A binder for this site on a putative pterin-4-alpha-carbinolamine dehydratase faces a mixed surface of helices, strands and loops, where greasy side chains lie among charged ones. It has to cover nonpolar surface while compensating the polar groups it takes away from water.

The target sequence: MEVEMSDLKAHSCEACSPNASKATEEEKQQLHKEVPDWEILEIDGEEQLHKVYKLKNFVKALELTNKIGELAEEEDHHPVVVLEYGKVAVSWWSHEIGGLHKNDFILAARTDAAFNDMQ

The starting design, a 72-residue minibinder: MARLRRRQTVKGRDPELVFIVYDPRGRPRFPVVGAKPPPGPDDDEEAVERALERLIALLERIARRAERRRRR

Folding the sequences together gives this model.
Amino acid sequence: MEVEMSDLKAHSCEACSPNASKATEEEKQQLHKEVPDWEILEIDGEEQLHKVYKLKNFVKALELTNKIGELAEEEDHHPVVVLEYGKVAVSWWSHEIGGLHKNDFILAARTDAAFNDMQ
Amino acid sequence: MARLRRRQTVKGRDPELVFIVYDPRGRPRFPVVGAKPPPGPDDDEEAVERALERLIALLERIARRAERRRRR
């Protein structure tokens, strides 16, 4: 049975070693449907998932930043977070493989959930 | 290992920018920018300070864990 993609945030992250394979183009297309507001960007030769959240004020942006940090600590996988007044930009990717892994999409979905829980 | 840092506003951007960058290579994708937290009209200054303290503690935990891995 194929893995169900419809509740991506509930999937378990897998260990990602330097030998892990990047998500294939087909896998990225399917996973991306679950996080359609995230962009896939190429920066310095590496693909990254990127999204900007708008928030009412600085304390809310900071709250989201803290939630993202906790997600990163839980999975021992850390994003780039850019915190500004009323705005949080987040980039997920797997540095060890130089690109995107399924885990990055899972964490993007969990980031969306954290943001939605704050609204 | 990135740390929260303060610096001046550049090119007319709002002053209270805080960048948090965690890159295992230790090179931020974006500039690390820090300033005094800007309590906006809708911010409780005390709530901002508490949230910042939580973030700094989190960053320190992350940095310590990363250091332990490098030593292995």
């Amino acid at each position: 049975m194929e893995v169900e993609m419809s509740d991506l945030k509930a999937h378990s992250c897998e260990a990602c070693s330097p030998n892990a394979s990047k998500a294939t183009e087909e896998e990225k297309q399917q996973l991306h449907k679950e996080v359609p507001d995230w962009e896939i960007l190429e920066i310095d030769g590496e693909e990254q998932l990127h999204k900007v959240y708008k928030l009412k004020n600085f304390v809310k942006a900071l709250e989201l930043t803290n939630k993202i940090g906790e997600l990163a600590e839980e999975e021992d996988h850390h994003p780039v977070v850019v915190l500004e007044y009323g705005k949080v930009a987040v980039s997920w990717w797997s540095h060890e493989i130089g690109g995107l892994h399924k885990n990055d999409f899972i964490l993007a979905a969990r980031t969306d959930a954290a943001f939605n829980d704050m609204q | 290992m990135a740390r929260l840092r303060r610096r001046q506003t550049v090119k007319g951007r709002d002053p209270e920018l805080v960048f948090i960058v965690y890159d295992p290579r230790g090179r931020p994708r974006f500039p690390v920018v820090g300033a005094k937290p800007p309590p906006g009209p809708d911010d409780d200054e005390e709530a901002v300070e508490r949230a910042l303290e939580r973030l700094i503690a989190l960053l320190e935990r992350i940095a310590r864990r990363a250091e332990r891995r490098r030593r292995r």

All structures and binding changes here are computed predictions, not measurements. Each mutant makes its swaps in the best binder so far, called the reference.

## Four helix positions

Do L52A, L55A, R61P and R65W make a better binder? All lie in the binder's helix, and the starting design has no reliable placement on the target.

No, the mutant is predicted to be poorer, and the reference stays. It finds no settled position either, so contacts cannot explain the result, though proline may disrupt the helix.

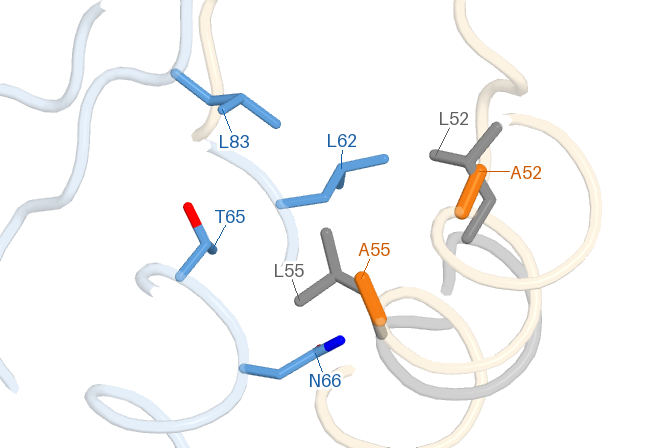
L55A and L52A are shown with target Leu62, Thr65, Asn66 and Leu83, with old side chains gray, new ones orange and target residues blue. In every panel, a dashed line is a polar contact in that particular model; a bond that most other predictions lack is treated as absent in the text.

## Positions 31 and 51

Do P31A, in the binder's third strand, and A51Q, in its helix, help or harm? Neither old residue has dependable contacts.

They help predicted binding greatly, giving a new reference. Ala31 packs against target Val80 and forms a backbone hydrogen bond with Val81. Gln51 lies against target Leu62 and Glu63 and hydrogen-bonds to Asn66. Removing proline frees a backbone NH for strand pairing, while glutamine offers reach and an amide. Either or both could be responsible.

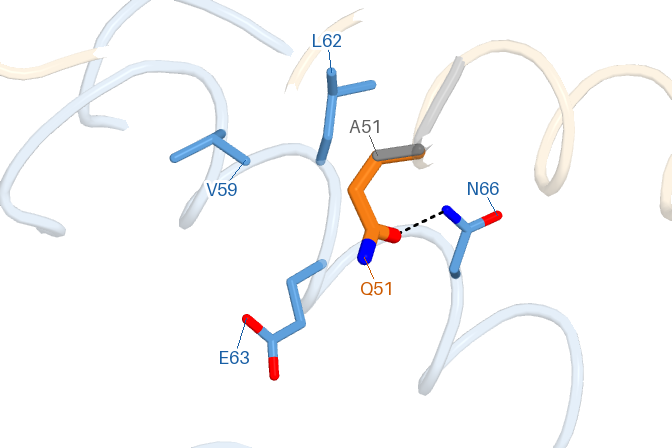
A51Q is shown with target Val59, Leu62, Glu63 and Asn66.

## Positions 28 and 31

How do P28Y and A31M rate? The binder's loop residue Pro28 hydrogen-bonds through its backbone to target His95, and Ala31 meets target Val80 and Val81.

Neutral, by prediction, so neither is kept. Tyr28 loses the bond and only grazes target Val80, while Met31 preserves alanine's contacts. Backbone pairing apparently tolerates a longer nonpolar side chain here.

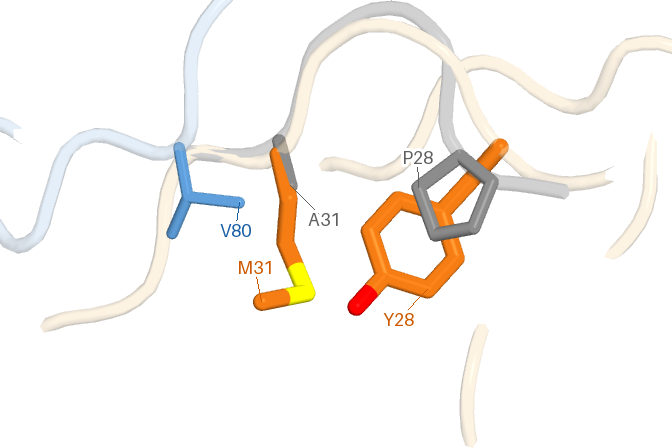
A31M and P28Y appear with target Val80.

## Strands and a loop

What is expected of R3E, P15I, V33I and G34A? Binder Arg3 and Pro15 make no lasting contact. In the third strand, Val33 pairs with the backbone of target Val81 and Leu83, and Gly34 brushes that leucine.

Binding is expected to improve, and this mutant becomes the reference. Ile33 keeps the pairing, Ala34 packs against target Leu83, and Glu3 and Ile15 remain unengaged. Binder Ala35 gains a backbone bond to target Leu83, although binder Pro28, Phe30 and Val32 lose contacts. Replacing flexible glycine may steady the strand, but that swap is not tested alone.

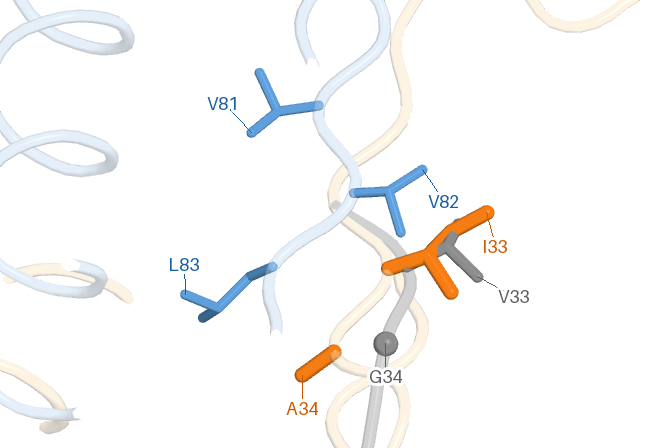
V33I and G34A are drawn with target Val81, Val82 and Leu83.

## Three loop positions and Val48

Is the binder better with D23I, K36G, D42E and V48F? Its loop residues make glancing contacts: Asp23 with target His95, Lys36 with target Glu84, and Asp42 with target Asn57 and Tyr85. Helical Val48 rests on target Phe58 and Val59.

No, it is predicted to be far poorer, and the swaps are dropped. Phe48 additionally reaches target Leu62, but binder Asp43 loses its hold on target Phe58. The larger ring may displace the neighboring loop.

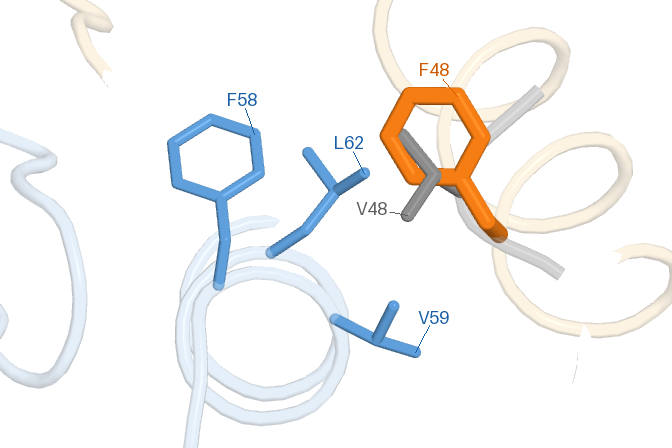
V48F is shown with target Phe58, Val59 and Leu62.

## Three charged positions

Do D42E, D43M and R69Y help or harm? Binder Asp42 skims target Asn57 and Tyr85, while Asp43 hydrogen-bonds to the backbone of target Phe58 and Val59. Helical Arg69 forms a salt bridge with target Asp76.

They harm predicted binding, so the reference stands. Glu42 gains a hydrogen bond to target Tyr85, but Met43 disengages and Tyr69 loses the bridge. Aspartate suits the exposed NH groups at the start of a target helix, a role methionine presumably cannot fill.

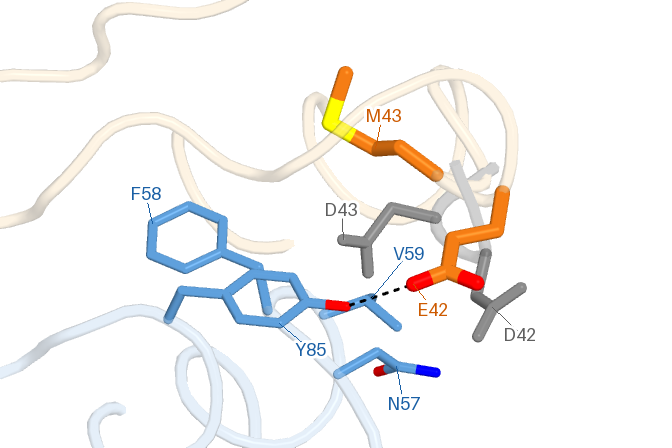
D43M and D42E appear with target Asn57, Phe58, Val59 and Tyr85.

## Positions 43 and 55

How does D43M rate alongside L55Y? Binder Asp43 holds the backbone of target Phe58 and Val59, and helical Leu55 lies against target Thr65 and Asn66.

Very harmful, the prediction says, and both are discarded. The binder can no longer be placed reliably. Tyrosine may crowd the meeting helices just as the loop loses its anchor.

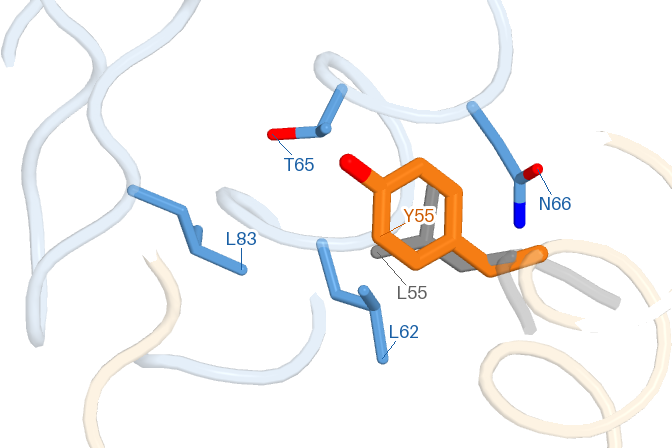
L55Y is drawn with target Leu62, Thr65, Asn66 and Leu83.

## Positions 31 and 58

What should follow from A31L and L58M? Binder Ala31 touches target Val80 and pairs with the backbone of Pro79 and Val81. Helical Leu58 covers target Gly69.

Predicted binding is comparable, leaving the reference unchanged. Leu31 retains target Val80 and Val81 but not the Pro79 bond, while Met58 extends to target Glu73. Small gains and losses may cancel.

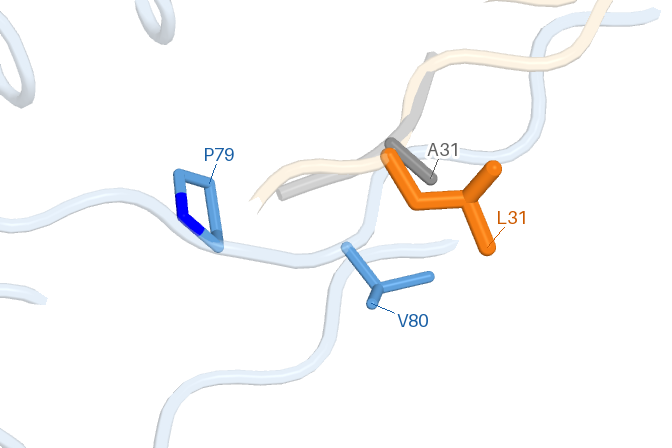
A31L is shown with target Pro79 and Val80.

## Two alanines

Do A35R and A66I give a better binder? In the strand, Ala35 pairs with target Leu83 and touches Glu84. In the helix, Ala66 has no steady partner.

Yes, the mutant is predicted to be better and becomes the reference. Arg35 keeps the backbone bond and packs against target Val82, perhaps through its long aliphatic stem. Binder Asp42 settles onto target Asn57. Ile66 stays out of contact, though it could contribute indirectly.

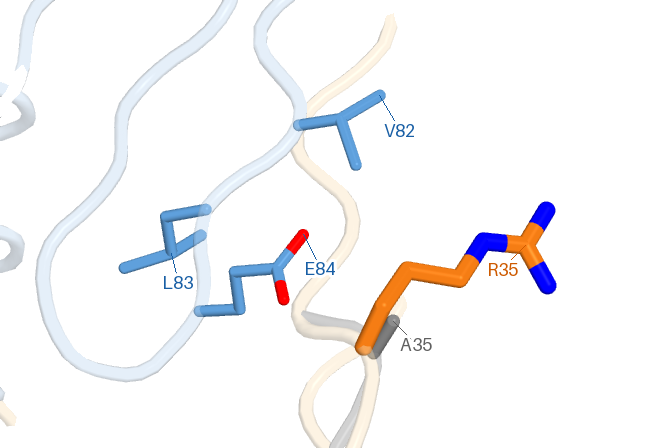
A35R appears with target Val82, Leu83 and Glu84.

## The strand entrance and Asp42

Do R27H, R29K, F30V and D42L help or harm? Binder Arg27 bridges to target Glu46, Arg29 touches target His95, and Phe30 covers target His78 and Pro79. Binder Asp42 contacts target Asn57 and hydrogen-bonds to Tyr85.

They harm modelled binding and are not kept. The binder shifts, with Lys29 bridging to target Asp76, Val30 meeting target Val80 and Leu42 meeting target Phe58. His27 lacks the old bridge, and binder Ala31 and Ile33 lose backbone bonds. The new contacts probably do not repay the disturbed pairing.

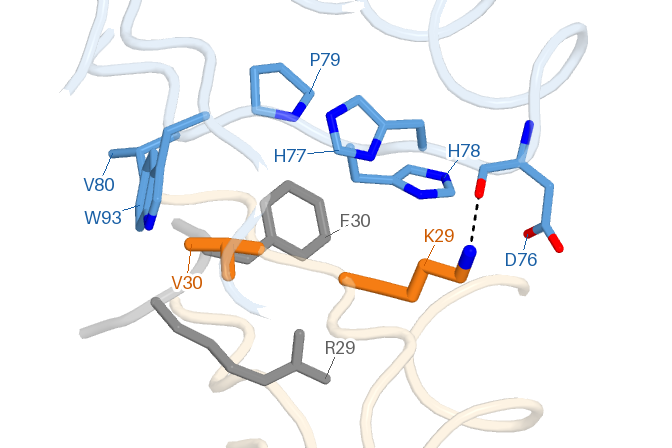
R29K and F30V are shown with target Asp76, His78, Pro79 and Val80, with the old binder laid onto the new pose.

## Positions 34 and 48

How do A34Y and V48E rate? Binder Ala34 sits against target Leu83, and Val48 against target Phe58 and Val59.

Strongly harmful in the prediction, so the reference stays. Tyr34 reaches target Phe58, but binder Ile15 and Pro38 lose that ring, and Glu48 loses target Val59. Crowding and a charge on a greasy patch are both plausible causes.

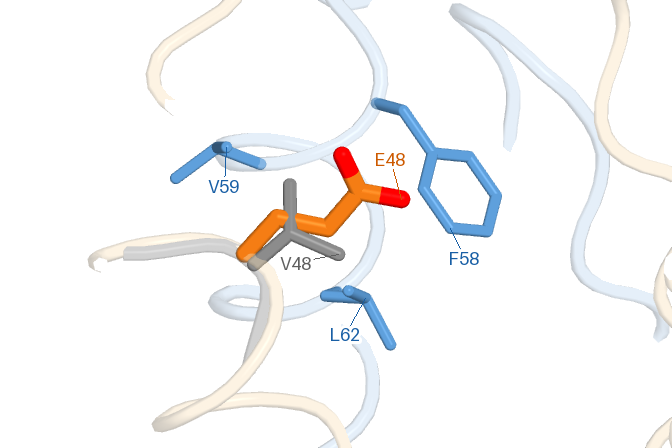
V48E is drawn with target Phe58, Val59 and Leu62.

## Positions 52 and 62

What is expected of the helix swaps L52F and I62M? Binder Leu52 touches target Leu62, and binder Ile62 touches target Glu73.

Binding is expected to be greatly impaired, and neither is kept. Both new residues retain those partners, and Met62 adds target Gly69. Yet binder Ile15 and Pro38 leave target Phe58, and Arg35 leaves target Val82. The local contacts explain little, but altered helix packing may unsettle distant ones.

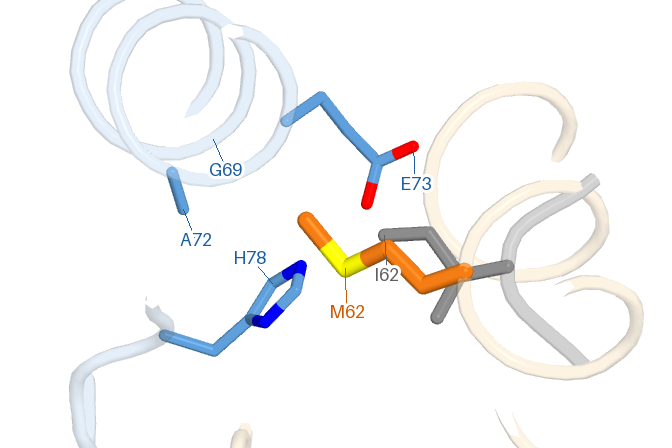
I62M appears with target Gly69, Ala72, Glu73 and His78.

## Three nonpolar positions

Is a binder with A34W, V48F and L52V better? Its Ala34 meets target Leu83, its Val48 target Phe58 and Val59, and its Leu52 target Leu62.

No, it is predicted to be much poorer and is set aside. Trp34 and Phe48 both press on target Phe58, which binder Ile15 loses, while Val52 scarcely reaches target Leu62. Shape seems to matter more here than added greasiness.

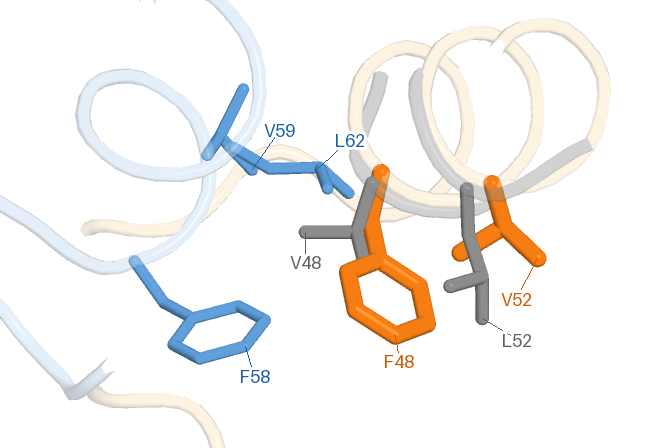
V48F and L52V are shown with target Phe58, Val59 and Leu62.

## A leucine and two prolines

Do L4F, P37A and P38R help or harm? Binder Leu4, in the first strand, has no lasting target contact. In the loop, Pro37 grazes target Tyr85 and Pro38 rests on target Phe58.

They help, by prediction, and all enter the reference. Ala37 now packs against target Phe58, Arg38 only brushes target Phe58 and Tyr85, and Phe4 remains unengaged. Losing the prolines may let the loop settle more comfortably, though no single swap can be credited.

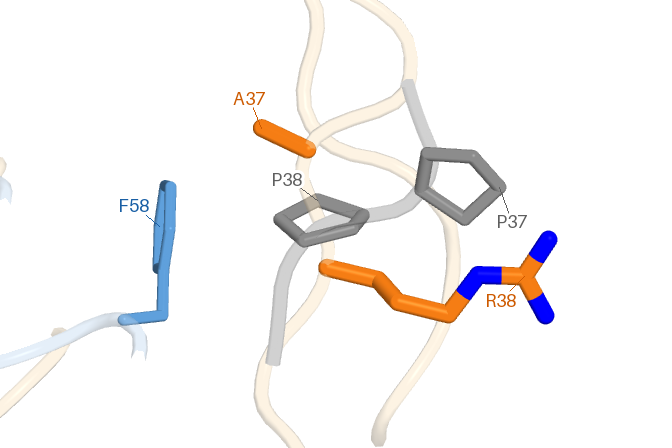
P38R and P37A are drawn with target Phe58.

## Strand, loop and helix

How do F30H, G40Y, L55N and R69H rate? Binder Phe30 covers target His78 and Pro79, and Gly40 skims target Tyr85. Binder Leu55 meets target Thr65 and Asn66, and Arg69 bridges to target Asp76.

Most likely very harmful to modelled binding, so none is kept. Tyr40 spreads over target Lys56, Asn57, Phe58, Tyr85 and Gly86, and Asn55 bonds to the backbone of target Leu62. However, His30 loses target Pro79, His69 disengages, and binder Gln51 loses its bonds to target Asn66. The added loop contacts apparently cannot offset these losses.

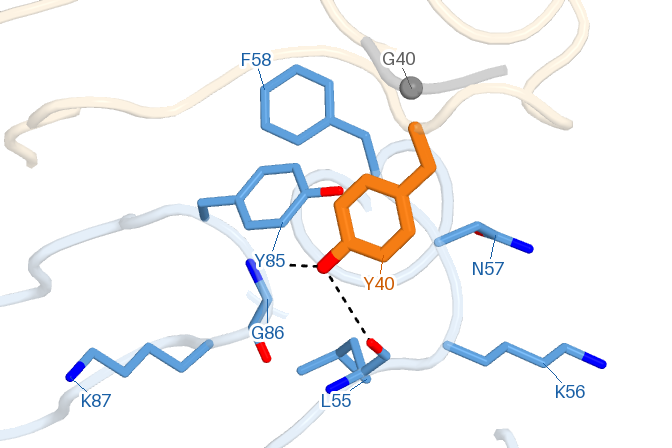
G40Y appears with target Lys56, Asn57, Phe58, Tyr85 and Gly86.

## Two leucines

What should follow from L52D and L58V? Binder Leu52 touches target Leu62, and Leu58 spans target Gly69 and Glu73.

Predicted binding is severely impaired, and the reference stands. Asp52 hardly meets target Leu62, and Val58 no longer reaches target Glu73. A carboxylate likely suits this nonpolar spot poorly, and valine is shorter and less helix-friendly than leucine.

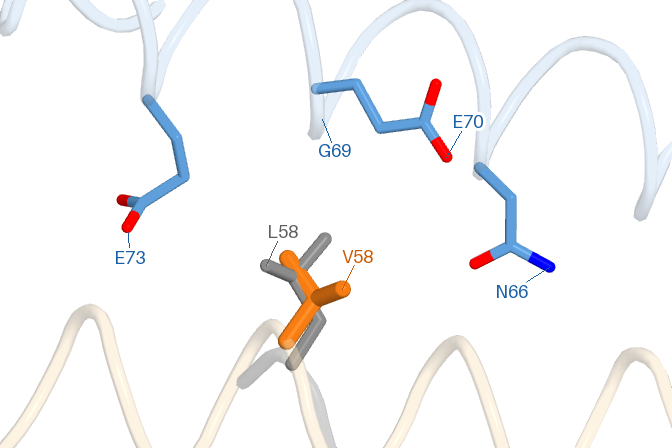
L58V is shown with target Asn66, Gly69, Glu70 and Glu73.

## Strand and helix together

Do A31D, A34F, L55N and R69K make a better binder? Binder Ala31 lies along target Pro79 to Val81, and Ala34 on target Leu83. Binder Leu55 meets target Thr65 and Asn66, and Arg69 bridges to target Asp76.

No, the prediction is far poorer, and the swaps are dropped. Asp31 keeps alanine's contacts, while Phe34 and Asn55 reach target Leu62. Lys69 loses the bridge despite its charge, and binder Gln51 loses its backbone bond to target Asn66. Burying polar groups or crowding the strand may be costly.

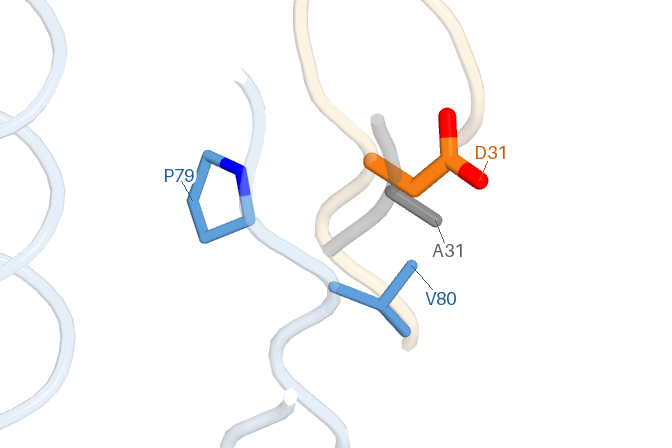
A31D is drawn with target Pro79 and Val80.

## What this target wants

The best design is the reference formed by L4F, P37A and P38R, which also carries R3E, P15I, P31A, V33I, G34A, A35R, A51Q and A66I. It is predicted to bind far better than the start, with a confidently modelled interface.

Its sequence: MAEFRRRQTVKGRDIELVFIVYDPRGRPRFAVIARKARPGPDDDEEAVERQLERLIALLERIARRIERRRRR

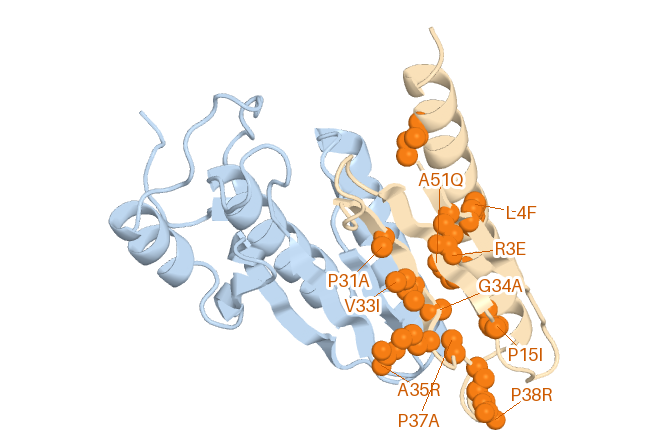
The whole complex shows the target in pale blue and the binder in pale orange, with side chains that differ from the start as orange spheres.

The predictions favor a binder strand whose positions 31, 33 and 35 pair with the backbone of target Pro79, Val81 and Leu83. Alanine suits binder position 31, with methionine or leucine tolerated. Position 34 appears to need a small side chain, and Phe30 and Arg35 add packing at either end.

Along the binder's helix, they favor aliphatic Val48, Leu52, Leu55, Leu58 and Ile62 against the target helix from Phe58 to Glu73. Polar contacts complete the fit: binder Gln51 bonds to target Asn66, binder Arg54, Arg65 and Arg69 face acidic target Glu70, Glu73 and Asp76, and the binder's loop Asp43 holds the backbone of target Phe58 and Val59.

Because the swaps come in groups, each warning is an inference. The predictions disfavor proline at binder position 31, aromatic rings at 34, aromatic, polar or shortened side chains in place of Val48, Leu52 and Leu55, and the loss of Asp42, Asp43 or Arg69.